Engineer: The target is 50S ribosomal protein L25 from Buchnera aphidicola.

Target sequence: METILNVNIRNLIGTNNINKLKNQNKCPAILYSIENKSVPIELDEKEIFKLKFMKNIYLKKIFIILNKKKYLVKIKEIQRHVFKNNILHIDFLFIKQIY

Starting minibinder: PPDPEEAIRELRRQIELAAREKSERALERVKRAVGELPSKRAEKSFNAFVVAFVLGSLEDALEAGRKLGDDFARALRANPDPRIVAAILERLNQ

Predicted structure:
């Protein structure tokens, strides 16, 4: 079953406020390109919920929809809260643009 | 008095430079210039341009860049505050 995440770019201009993301139940993430460039993104609670049901999450490739474009990516790293095990931050690695 | 049309033309030149030459310096100039302009639409278009710059094809970057230039021009022409225009020109020259 293909996993598709709808994500949004984080605010690149002005104040980047982590407390604002926490108050909006959004998870910060970074999408890394092959050339060590990156795009700061965020996932809402609905998208994080999709990740909870994935098996072998580090072995699978997933799709991201960002700005009406579809990208094939993989999860590079997930940071979880030590006690609550909720996801705090996700690093994605870009593989290719689908469309 | 500083010319808003000059600021728009120079912004478009830096956008094109960023897209065609993958110039991080040109991208930073564009970011700083857009940051001087209070326009959520231009900010959104800049975000889309960055996505295309980092992840997209040249064609995607040029298209997103054209939209950014259009949104920037619209916002600046609607309120060409001389202090904002001067600040934009300074950012684009760094």
């Amino acid at each position: 079953m293909e996993t598709i995440l709808n994500v949004n770019i984080r605010n690149l201009i002005g104040t980047n406020n982590i407390n604002k993301l926490k108050n909006q139940n959004k998870c910060p993430a970074i999408l890394y390109s092959i050339e060590n460039k990156s795009v700061p993104i965020e996932l809402d609670e609905k998208e994080i919920f999709k990740l909870k049901f994935m098996k072998n999450i580090y072995l699978k490739k997933i799709f991201i929809i960002l700005n009406k474009k579809k990208y094939l990516v993989k999860i590079k790293e997930i940071q979880r809260h030590v006690f609550k095990n909720n996801i705090l931050h996700i690093d994605f690695l870009f593989i290719k643009q689908i469309y | 008095p500083p010319d808003p049309e000059e600021a728009i033309r120079e912004l478009r030149r830096q956008i094109e430079l960023a897209a065609r030459e993958k110039s991080e310096r040109a991208l930073e100039r564009v970011k700083r210039a857009v940051g001087e302009l209070p326009s959520k639409r231009a900010e959104k278009s800049f975000n889309a341009f960055v996505v295309a710059f980092v992840l997209g094809s040249l064609e995607d970057a040029l298209e997103a860049g054209r939209k950014l230039g259009d949104d920037f021009a619209r916002a600046l022409r609607a309120n060409p505050d001389p202090r904002i225009v001067a600040a934009i020109l300074e950012r684009l020259n760094q």

Analyst: All structures and binding effects here are computed, not measured, and may be mistaken.

Engineer: What does the binder replacement V54Q do?

Analyst: Predicted affinity decreases. V54, on helix 3, rests against the target's K37, S38 and V39, and glutamine leaves the binder without a reliable placement. A longer, polar side chain may fit this strand poorly. The starting design remains the incumbent.

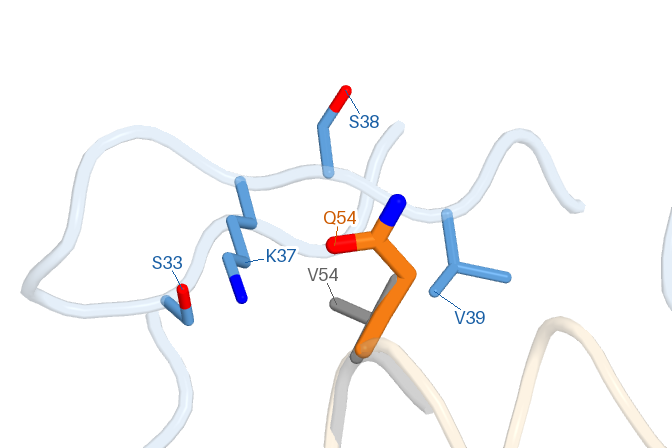
V54Q beside target S33, K37, S38 and V39, with the old side chain gray, the new one orange and target residues blue. The close-ups each come from a single predicted structure, whose polar contacts are dashed; the text goes by what most predictions agree on, which may be fewer bonds.

Engineer: How about K22R/E43Q/S57N?

Analyst: That comes out ahead in the prediction and becomes the incumbent. Two loop positions that only grazed the target now engage it: R22 forms a salt bridge with E35, despite lying near the positive K37, and N57 hydrogen-bonds to Q97. On helix 3, Q43 keeps the contact with target I13, while L55 loses target V39. The new polar pairings may explain the gain, but no replacement is tested alone.

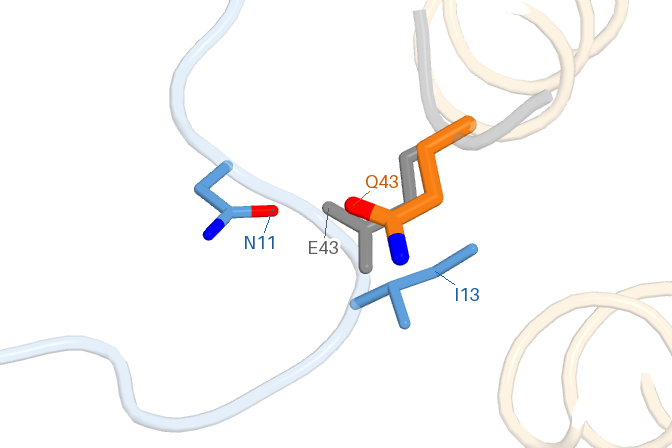
E43Q near target N11 and I13.

Engineer: And V54Q on this new background?

Analyst: It is computed to be strongly unfavorable. Glutamine still reaches target K37 and V39, but loses valine's contact with S38 and its backbone hydrogen bond to S33. Binder F53 also leaves target K37, suggesting that the disturbance spreads.

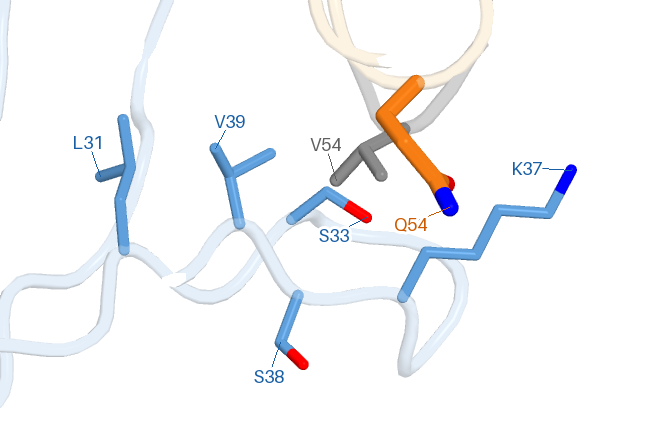
V54Q among target L31, S33, K37, S38 and V39.

Engineer: What happens with G35A in helix 2?

Analyst: Predicted affinity is essentially unchanged. Glycine and alanine both merely brush target I13, so the added methyl group seems to have little to do. G35 stays.

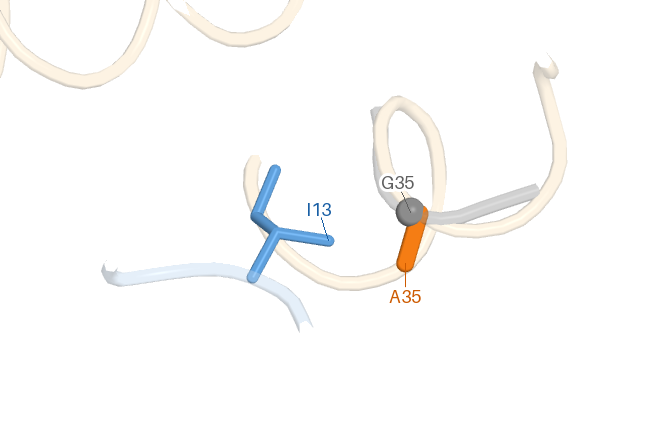
G35A next to target I13.

Engineer: How does E24R/F46S/F53M fare?

Analyst: It falls far behind in the prediction, with no dependable bound structure. In the incumbent, E24 on helix 2 forms a salt bridge with target K37, F53 leans on that lysine, and F46 on helix 3 covers target L12 and I13. Reversing the charge and removing hydrophobic cover could both hurt, but their effects cannot be separated.

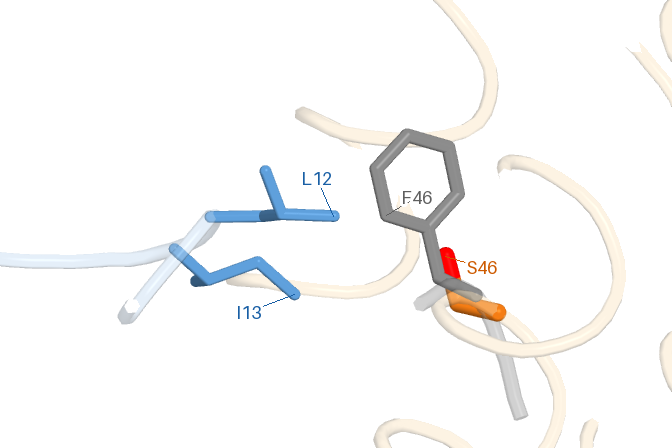
F46S beside target L12 and I13.

Engineer: What about R22G/V50Y/V54F?

Analyst: This design is predicted to destabilize the complex. Glycine gives up the salt bridge to target E35, and F54 retains only target K37 among valine's partners. On helix 3, Y50 keeps target L12 and adds V39 and a hydrogen bond to the backbone of S38. The losses apparently outweigh whatever those additions offer.

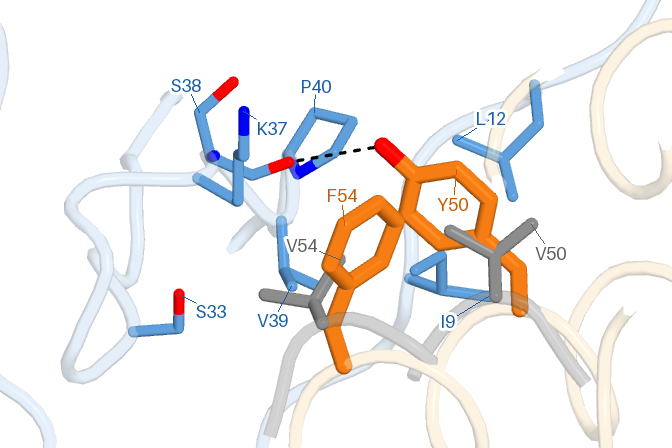
V54F and V50Y with target L12, S33, K37, S38 and V39.

Engineer: And K31R/F46M/V54L?

Analyst: Predicted affinity decreases sharply, and no clear binding arrangement emerges. K31 on helix 2 only skims target L12 and I13, whereas F46 sits against both and V54 fits along the target's K37 to V39 strand. That makes the latter two replacements likelier causes, though neither is isolated here.

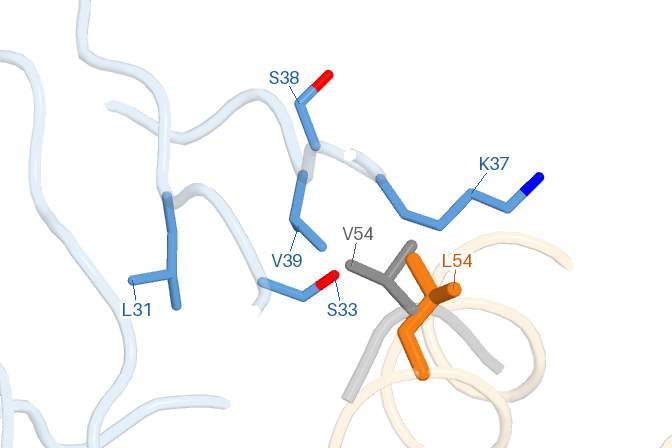
V54L near target L31, S33, K37, S38 and V39.

Engineer: What comes of R22G/V54F/K67R?

Analyst: It is computed to be highly unfavorable, and the binder's position becomes uncertain. K67 on helix 4 has no consistent target partner to lose. Both designs containing R22G/V54F trail the incumbent, plausibly because they remove the bridge to target E35 and put a large ring in valine's space.

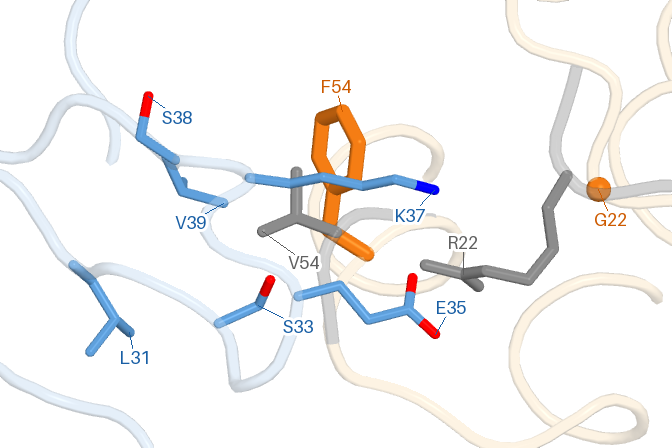
V54F and R22G with target S33, E35, K37, S38 and V39.

Engineer: Where does A48E/L55F/N57D land?

Analyst: About level in the prediction, so the incumbent stays. On helix 3, E48 gains contact with target N67, and F55 extends beyond leucine's partners, target Y71 and F94, to L31, Y32, S33 and V39. However, D57 loses the hydrogen bond to target Q97, and binder V54 loses target S38. Gains and losses may cancel.

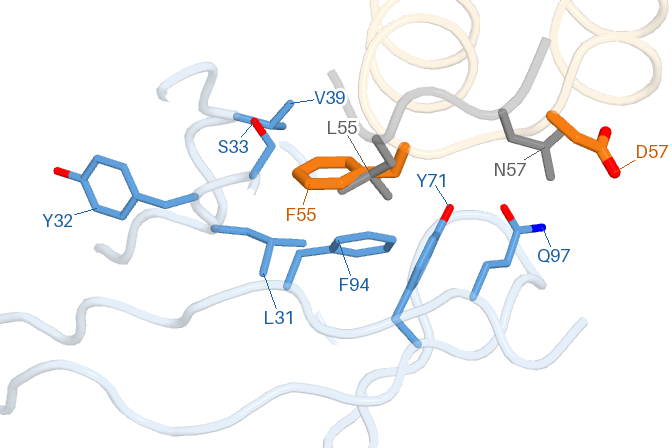
L55F and N57D among target L31, Y32, S33, V39, Y71, F94 and Q97.

Engineer: What does L55Y do alone?

Analyst: It comes out behind in the prediction. Tyrosine keeps target Y71 and F94 and hydrogen-bonds to the backbone of L31 and V39. Meanwhile, binder F53 and V54 lose target K37 and S38, respectively. Accommodating the ring and its hydroxyl may cost more than the new bonds return.

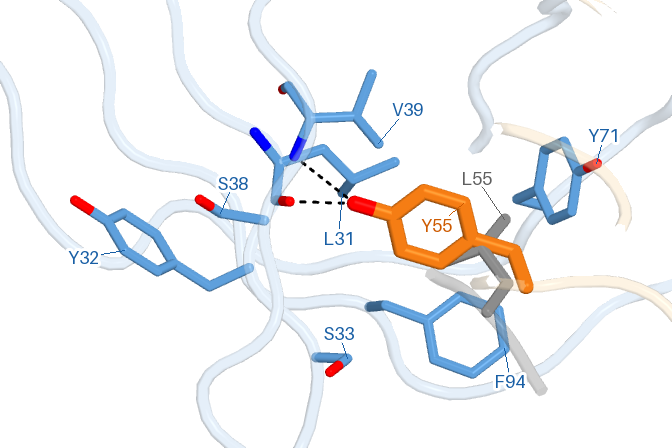
L55Y with target L31, S38, V39, Y71 and F94.

Engineer: And F46R?

Analyst: That is predicted to destabilize the complex severely, leaving no trustworthy bound model. Phenylalanine offers a nonpolar face to L12 and I13 in the target loop, which charged arginine would cover poorly. This single replacement suggests that losing F46 also contributes to the earlier setbacks involving serine and methionine.

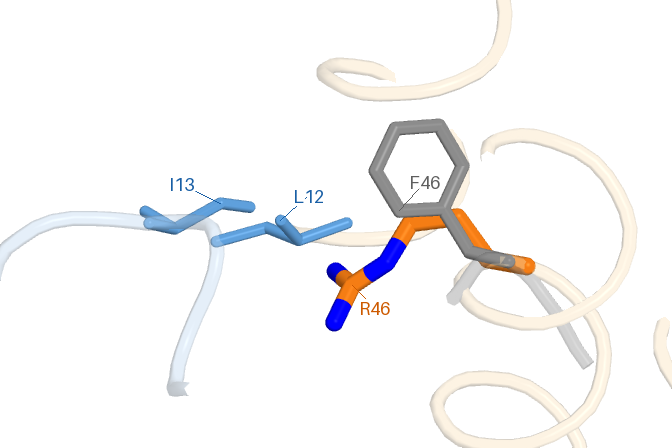
F46R beside target L12 and I13.

Engineer: How does V51T, on helix 3, compare?

Analyst: Predicted affinity decreases. Threonine touches target L66 just as valine does, and binder L55 picks up target V39, so the contacts don't explain it. Placing a hydroxyl against leucine may carry a cost for shedding water.

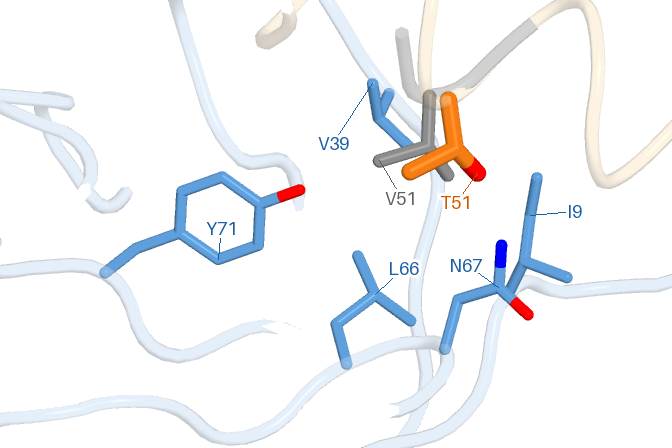
V51T near target I9, V39, L66, N67 and Y71.

Engineer: What about V54L by itself?

Analyst: It is computed to be unfavorable. Leucine keeps target K37 and V39 but loses S38 and the backbone hydrogen bond to S33, while binder F53 slips off K37. Since leucine is also hydrophobic, valine's compact shape seems to matter.

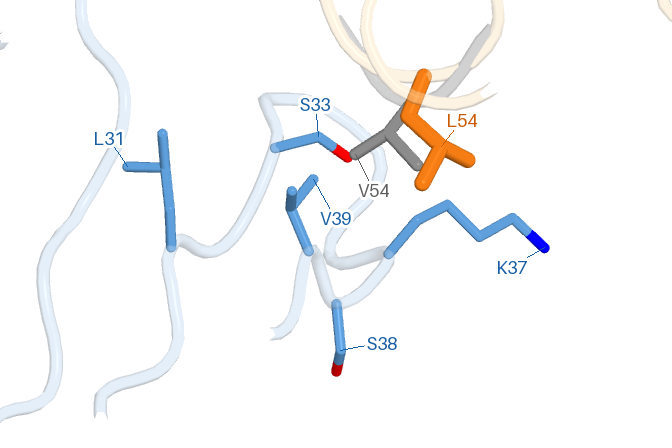
V54L against target S33, K37, S38 and V39.

Engineer: And V50Y by itself?

Analyst: Predicted affinity increases, making this the incumbent. Valine touches only target L12, while tyrosine also reaches V39 and hydrogen-bonds to the backbone of S38. Spanning loop and strand appears to outweigh binder F53 and V54 losing target K37 and S38. It also points to R22G/V54F as the burden in the earlier design containing Y50.

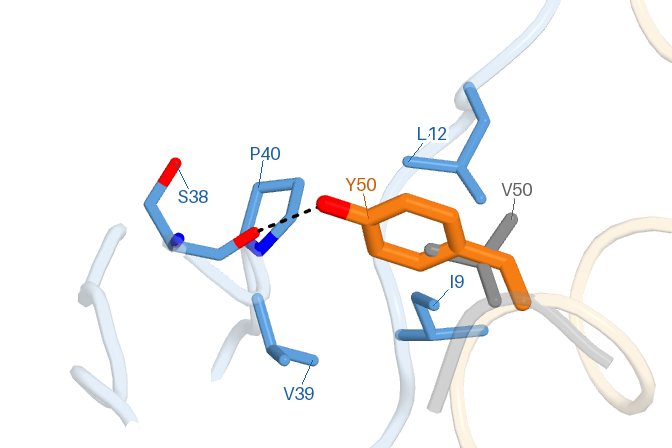
V50Y with target I9, L12, S38, V39 and P40.

Engineer: What is the result for K31W/Q43L/L55W?

Analyst: It comes out far behind in the prediction, without a credible docked arrangement. In the incumbent, K31 is peripheral, Q43 meets target I13, and L55 now nestles among target L31, S33, V39, Y71 and F94. Tryptophan could overcrowd that site, although the other replacements may contribute.

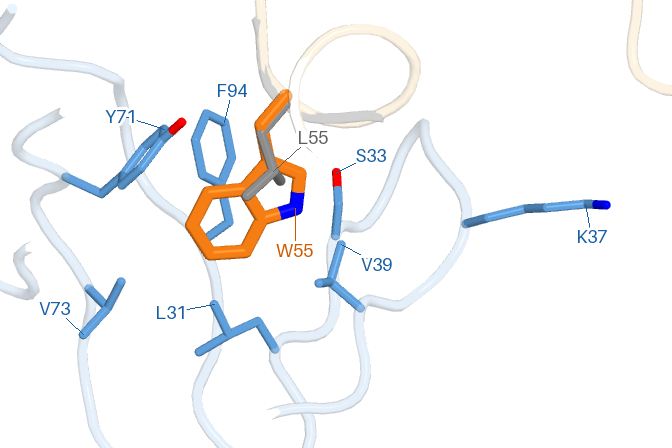
L55W among target L31, S33, V39, Y71 and F94.

Engineer: How about L55I?

Analyst: It is predicted to stabilize the complex and is kept. Isoleucine contacts only target Y71 and F94, but binder F53 and V54 recover target K37 and S38, and N57 hydrogen-bonds to target Q97. Binder V51 loses target I9. Branching closer to the backbone may let the neighbors settle better, even as this side chain touches less.

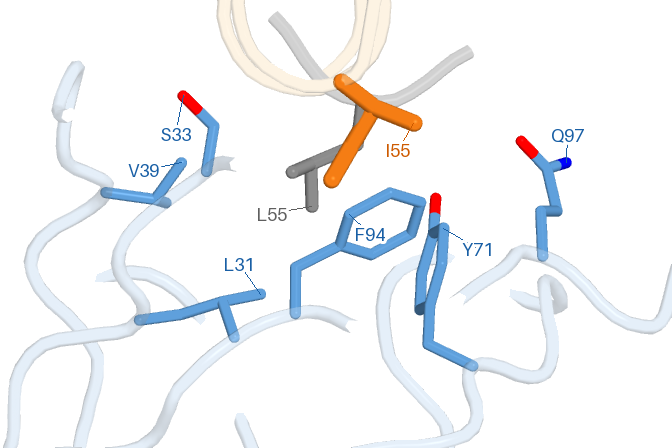
L55I beside target L31, S33, V39, Y71, F94 and Q97.

Engineer: Which design is best overall?

Analyst: The one carrying K22R/E43Q/V50Y/L55I/S57N. It comes out far ahead of the start in the prediction, with a confidently modelled interface.

Final sequence: PPDPEEAIRELRRQIELAARERSERALERVKRAVGELPSKRAQKSFNAFYVAFVIGNLEDALEAGRKLGDDFARALRANPDPRIVAAILERLNQ

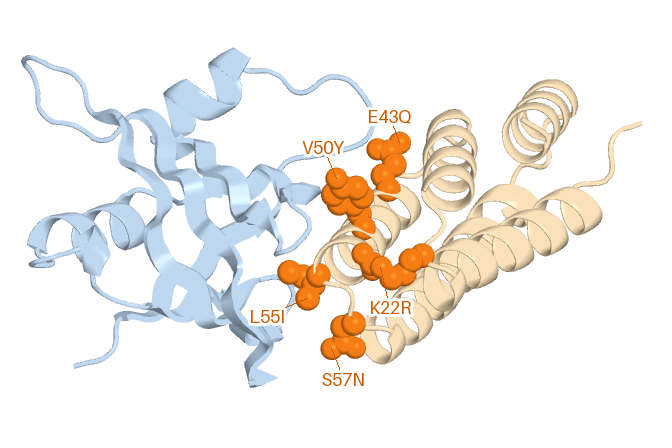
The final complex, with the target pale blue, the binder pale orange and side chains that differ from the start as orange spheres.

Engineer: What does this target want from a binder?

Analyst: The predictions favor a largely hydrophobic helix 3 with closely matched shapes. They prefer aromatic F46 over target L12 and I13, and Y50 reaching from target L12 to V39 and the S38 backbone. They also favor nonpolar V51 against target L66, compact V54 along target K37 to V39, and branched I55 against target Y71 and F94.

Around that core, the preferred design pairs binder R22 with target E35, E24 with K37, N57 with Q97 and D60 with K69, though none of these pairings is tested alone. The predictions argue against giving up the ring at binder position 46, adding polarity at 51, lengthening 54 or placing tyrosine at 55, where extra contacts do not guarantee higher predicted affinity.